Scientist: The target is the biopolymer transporter ExbD from an Acidobacteriota bacterium, possibly just one domain of it.

Target sequence: MRNRQQSQQSRTIVIQIVWTTNGQPPALKINQENVRWEDLETRLAEIYLKRAEKVAFVRGDADVDFQYVADVIDVAHHAGVERIGLLTEQPESGGE

The starting design, a 71-residue minibinder: QSFFDEFKNLKKKYKNFIYIPEEDPEKLQGIFTLLRIARVPKGKRIYKILVFEDEDGEIYIVAVPEKKRNQ

Where does the binder sit?

Colleague: Across a helical face of the target, including Phe66, Ala70, Asp71, Ile73, Asp74 and His77, and along a neighbouring strand. Binder Gly30, Phe32 and Leu34 make backbone hydrogen bonds with target Leu86, Ile84 and Glu82, respectively. All structures and outcomes here are computed, so experiments might disagree.

Scientist: Could the binder substitution L34E weaken the interaction with the target?

Colleague: Yes, it likely weakens it greatly. Binder Leu34 lies against target Ile73 and His77, and the mutant has no reliable modelled placement. Glutamate presumably puts a charge where the surface needs nonpolar cover.

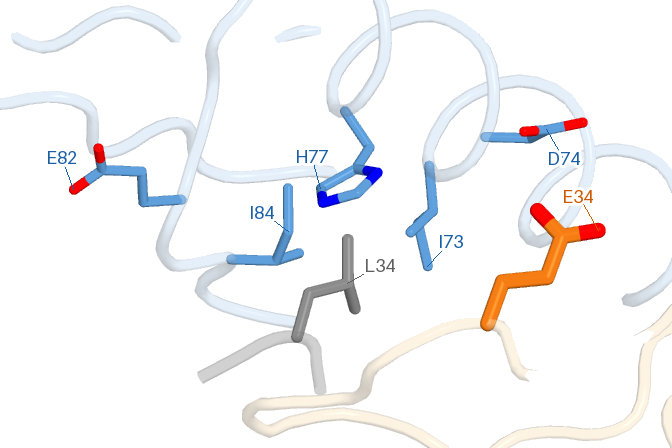
L34E laid onto the earlier pose, with the old side chain gray, the new one orange, and target Ile73, Asp74, His77, Glu82 and Ile84 blue. Each close-up shows one of several predicted models, with close polar atoms joined by dashes; the text goes by what most predictions agree on, which may be fewer bonds.

Scientist: How would you classify F32I/K48R for affinity: enhancing, neutral or detrimental?

Colleague: Strongly detrimental, in the prediction. Binder Phe32 rests on target Leu86, while binder Lys48 touches target Ala70 and forms salt bridges with Asp71 and Asp74. The mutant cannot be placed with confidence, and this pair alone doesn't tell us which substitution is responsible.

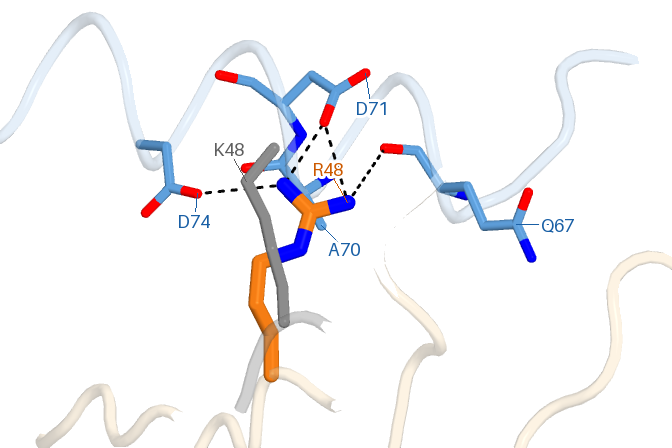
K48R with target Gln67, Ala70, Asp71 and Asp74.

Scientist: Good or bad for binding: E26H?

Colleague: Predicted to be good, and it becomes the current lead. Glu26, in the binder's second helix, only grazes target Thr88, and histidine has no consistent contact in this model. Elsewhere, binder Ile20 takes over from Val62 against target Phe66, binder Val64 reaches target Ala70, and binder Leu50 leaves target Ile73. The benefit may be indirect; contacts at position 26 don't explain it.

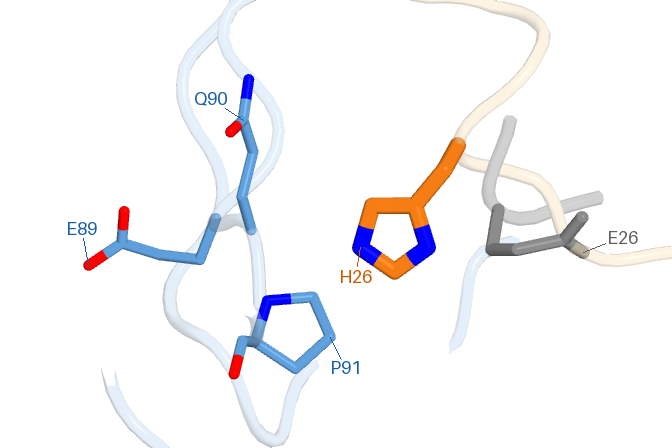
E26H with target Glu89, Gln90 and Pro91.

Scientist: If the L34I mutant were made, would it lose grip on the target?

Colleague: No, its grip is expected to tighten, so L34I joins E26H in the current lead. This first-strand residue keeps its backbone bond to target Glu82 and its packing against His77 and Ile84, while trading side-chain contact with Ile73 for Glu82. Isoleucine branches close to the backbone and favors strands, which may steady the pairing.

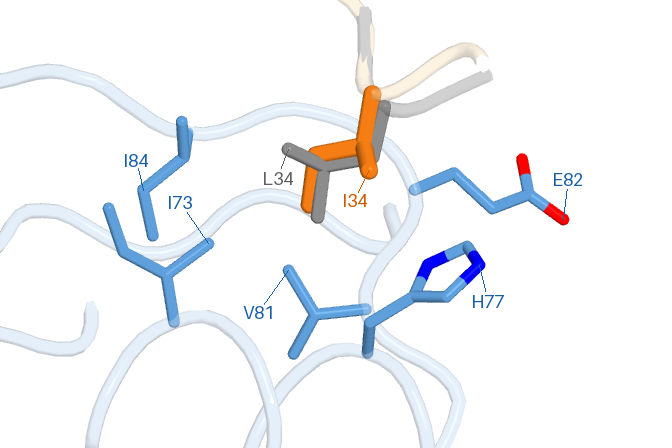
L34I with target Ile73, His77, Val81, Glu82 and Ile84.

Scientist: Could F52Y weaken the interaction?

Colleague: Yes, a large loss is predicted. Phe52, on the binder's second strand, touches target Ile73 and Ile84, whereas tyrosine retains only Ile73. Its hydroxyl may be hard to accommodate on this nonpolar patch. A new salt bridge from binder Lys67 to target Asp65 doesn't compensate.

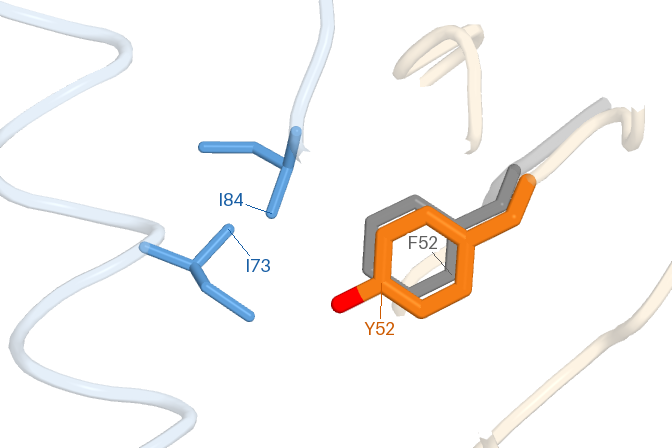
F52Y with target Ile73 and Ile84.

Scientist: Is L28A/I37V enhancing, neutral or detrimental?

Colleague: Very detrimental to computed affinity. Binder Leu28 leans from a loop onto target Leu86, which alanine scarcely reaches. Binder Ile37 spans target Ile73, Asp74 and His77, and valine loses Ile73. Both substitutions trim hydrophobic packing, a plausible cause, though their shares can't be separated.

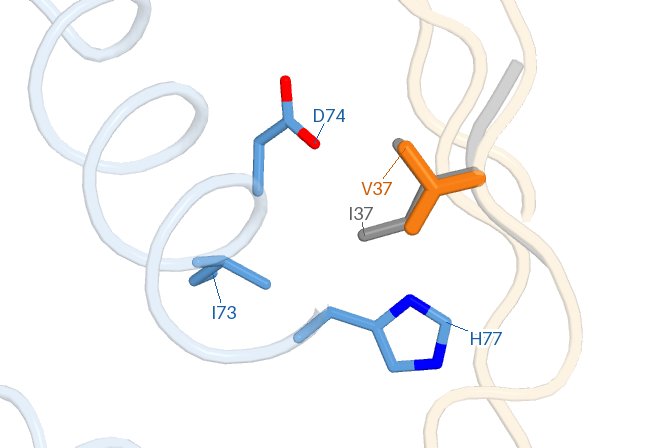
I37V with target Ile73, Asp74 and His77.

Scientist: Is I37R good or bad for binding?

Colleague: Very bad, as modelled. Arginine gains a salt bridge to target Asp74 and a hydrogen bond to His77, but gives up isoleucine's contact with Ile73. The pose shifts, and binder Leu28 leaves target Leu86. The new polar bonds apparently cannot replace the nonpolar fit.

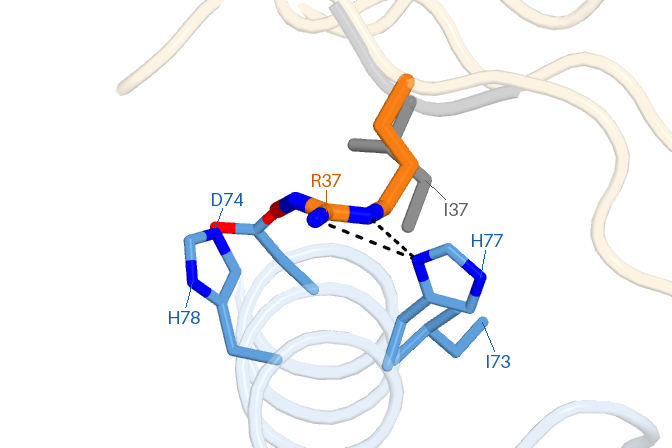
I37R with target Ile73, Asp74, His77 and His78.

Scientist: Would a K48L mutant lose grip?

Colleague: No, its predicted grip stays about the same, and the current lead keeps lysine. Leucine still touches target Ala70 but loses the salt bridges to Asp71 and Asp74. Meanwhile, binder Arg39 pairs with target Asp74, and binder Lys67 with target Asp65. These may compensate, or the original bridges may contribute little.

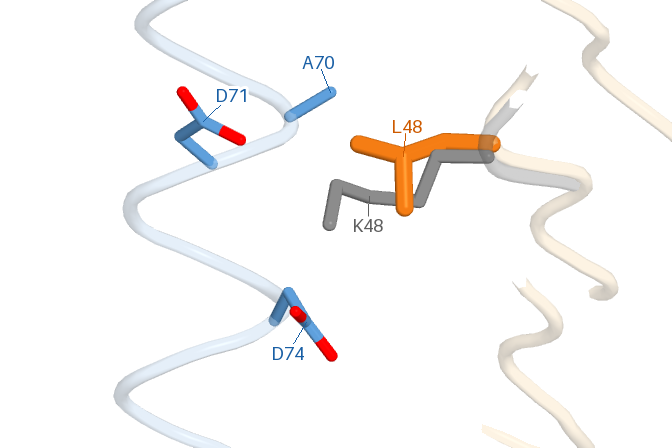
K48L with target Ala70, Asp71 and Asp74.

Scientist: Could F32I alone weaken the interaction?

Colleague: Yes, it is predicted to weaken it sharply, which could account for the F32I/K48R result. Local contacts don't explain why: isoleucine keeps the backbone bond to target Ile84 and the contact with Leu86, and even adds packing on Ile84. However, binder Ile37 loses target Ile73 and binder His26 loses target Thr88, so the aromatic ring may help seat the wider interface.

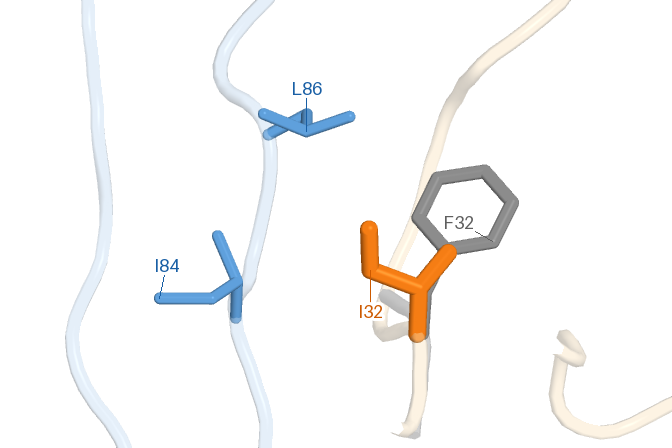
F32I with target Ile84 and Leu86.

Scientist: How does P25A classify: enhancing, neutral or detrimental?

Colleague: Enhancing, by prediction, and it is carried into the current lead. Both proline and alanine sit against target Phe66, and no new contact accounts for the gain. Alanine may let the binder's second helix settle more comfortably by removing proline's backbone constraint.

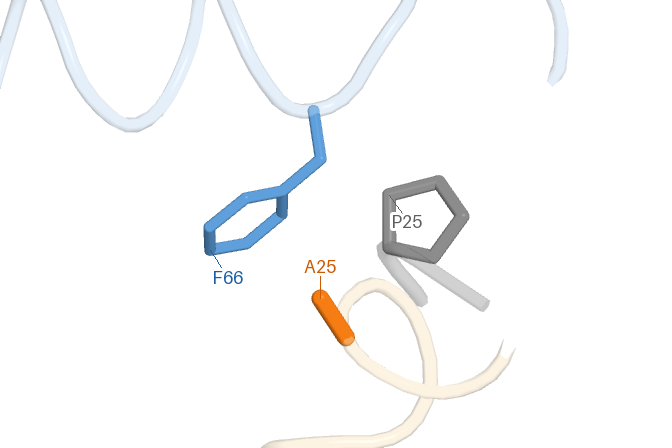
P25A with target Phe66.

Scientist: Good or bad for binding: going back with I34L?

Colleague: Bad, in the model, so isoleucine stays. Both residues touch target Ile73, His77, Glu82 and Ile84 and keep the backbone bond. Since the partners are identical, the repeated preference for isoleucine probably reflects its shape or strand propensity.

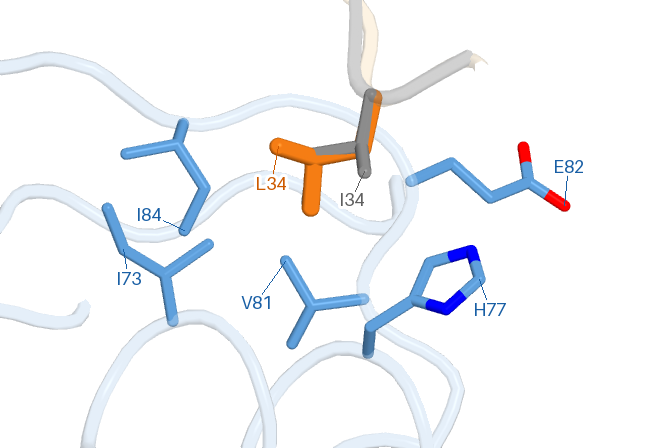
I34L with target Ile73, His77, Val81, Glu82 and Ile84.

Scientist: If K48R were made by itself, would the binder lose grip?

Colleague: No, a similar grip is expected, and the current lead stands. Arginine keeps the contact with target Ala70 and the bridge to Asp71, which it also lies against, but drops the bridge to Asp74. Together with K48L, this suggests a tolerant position.

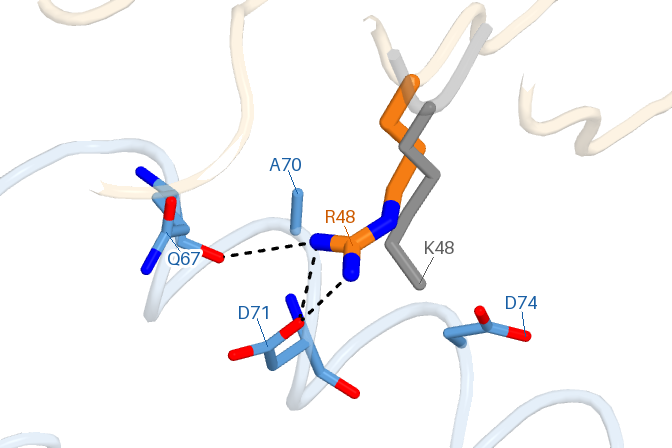
K48R with target Gln67, Ala70, Asp71 and Asp74.

Scientist: Might F32E weaken the interaction?

Colleague: Yes, the modelled interaction is far weaker. The backbone bond to target Ile84 and the contact with Leu86 survive. Binder Ile31 and Thr33 now touch target Arg83, while binder Gln29 loses its hydrogen bond to target Thr88. A charge probably suits this spot poorly, but nonpolar isoleucine also fares badly, so phenylalanine's size or flat shape seems important.

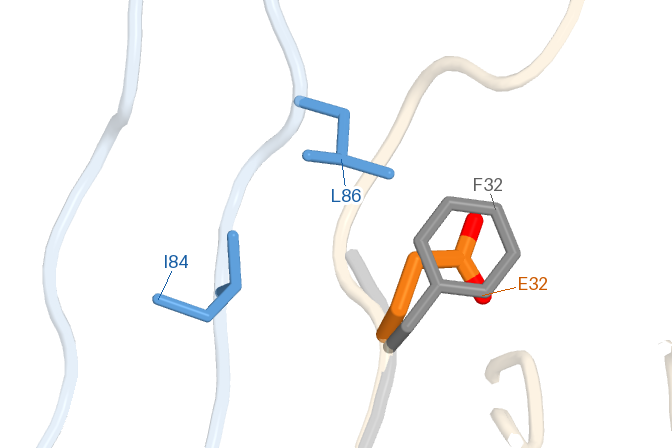
F32E with target Ile84 and Leu86.

Scientist: Enhancing, neutral or detrimental: F52L/A63P?

Colleague: Enhancing for predicted affinity, and both enter the current lead. Leucine gives up phenylalanine's contact with target Ile73, and position 63, on the binder's third strand, has no lasting target contact before or after. Binder Val64 gains packing against target Gln67 and Ala70, while binder Leu50 loses target Ile73. The binder's sheet may sit differently, but neither substitution can take the credit alone.

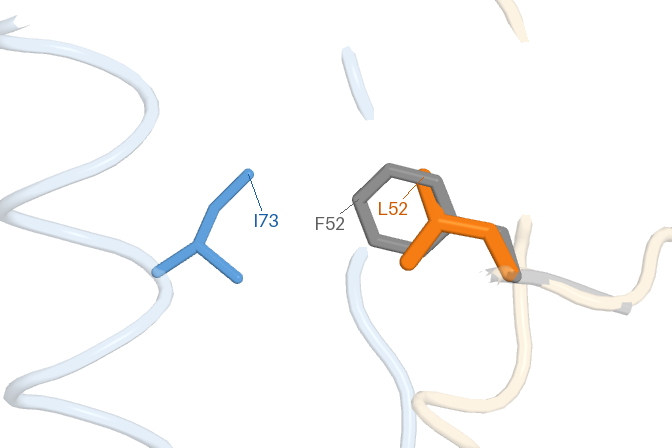
F52L with target Ile73.

Scientist: Is F7L/F17S good or bad for binding?

Colleague: Neither, as computed, so it isn't kept. Position 7 in the binder's first helix and position 17 in a loop don't engage the target with either set of side chains, which probably explains the tolerance. Binder Leu28 slips off target Leu86 without evident cost.

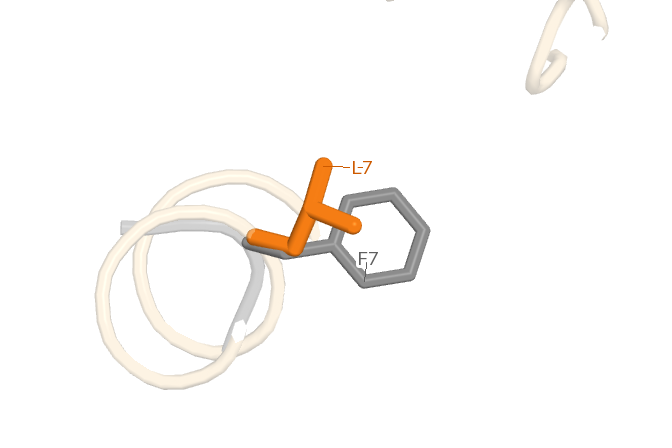
F7L, with no target residue close enough to be drawn.

Scientist: Would the Q29L/K67Q mutant lose grip?

Colleague: No, its modelled grip hardly changes, and the current lead stays. Binder Gln29 only brushes target Leu86 and Thr88, whereas leucine packs against Leu87 and Thr88. At binder position 67, glutamine loses the salt bridge to target Asp65 but keeps the backbone hydrogen bond to target Gln67 and rests against it. Binder Leu28 again leaves target Leu86. These loop changes may cancel out, or each may be minor.

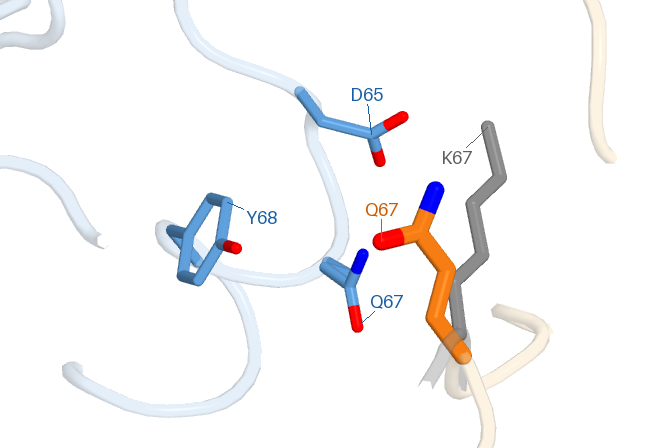
K67Q with target Asp65, Gln67 and Tyr68.

Scientist: Could A25R weaken the interaction?

Colleague: Unlikely; it is predicted to stay similar, and alanine is retained. Arginine touches target Phe66 just as alanine does, with no added partner. That fits the idea that removing proline matters more here than side-chain size.

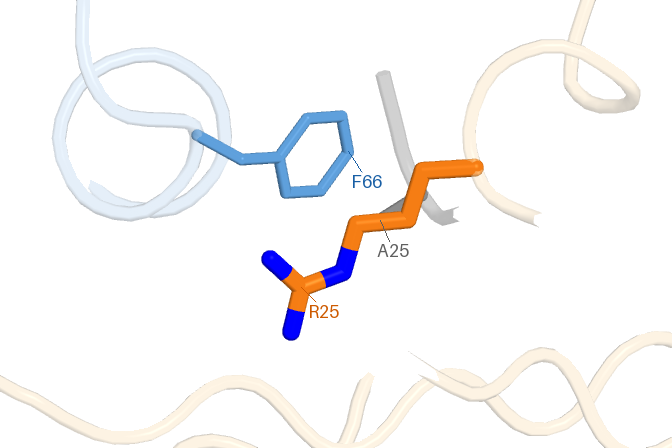
A25R with target Phe66.

Scientist: Would you call Q29E enhancing, neutral or detrimental?

Colleague: Neutral in the prediction, so it isn't adopted. Where glutamine skims target Leu86 and Thr88, glutamate packs against Thr88 and hydrogen-bonds to it. Such a bond from a loop may do little more than replace bonds to water.

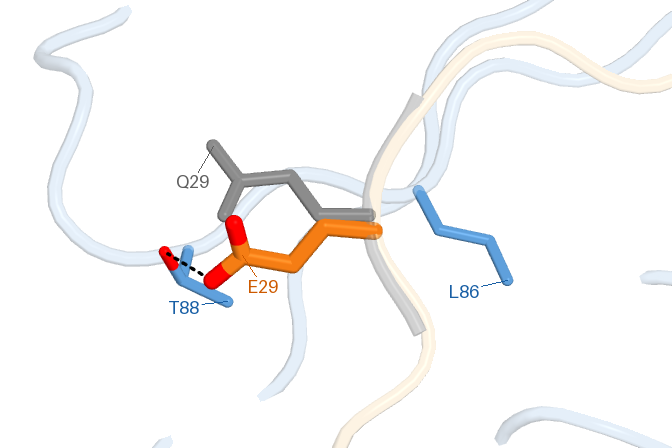
Q29E with target Leu86 and Thr88.

Scientist: Which design is best overall?

Colleague: The one carrying P25A/E26H/L34I/F52L/A63P. It is predicted to bind far better than the starting design, with a confidently modelled interface.

Its sequence: QSFFDEFKNLKKKYKNFIYIPEEDAHKLQGIFTILRIARVPKGKRIYKILVLEDEDGEIYIVPVPEKKRNQ

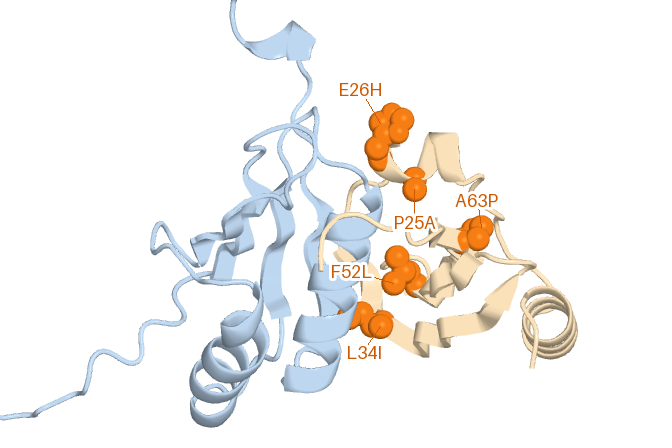
The final complex, with the target pale blue, the binder pale orange and side chains that differ from the start as orange spheres.

Scientist: So what does this target want from a binder?

Colleague: The predictions favor a binder whose residues 30, 32 and 34 pair through the backbone with target Leu86, Ile84 and Glu82, supported by well-fitted nonpolar side chains. On the binder, that means phenylalanine at 32 over target Leu86, isoleucine at 34 between the target's strand and helix, and isoleucine at 37 reaching target Ile73.

They also favor alanine or arginine over proline at binder position 25, beside target Phe66, and histidine over glutamate at binder position 26. Binder Leu52 and Pro63 are favored as a pair, with Val64 lying against the target's helix. Binder positions 29 and 48 accept varied chemistry, and 7, 17 and 67 tolerate the combinations tried.

The predictions disfavor glutamate at binder position 32 or 34, isoleucine at 32, arginine at 37, tyrosine at 52, and shortening 28 and 37 together. They favor preserving the nonpolar fit around the paired strand over adding salt bridges or hydrogen bonds.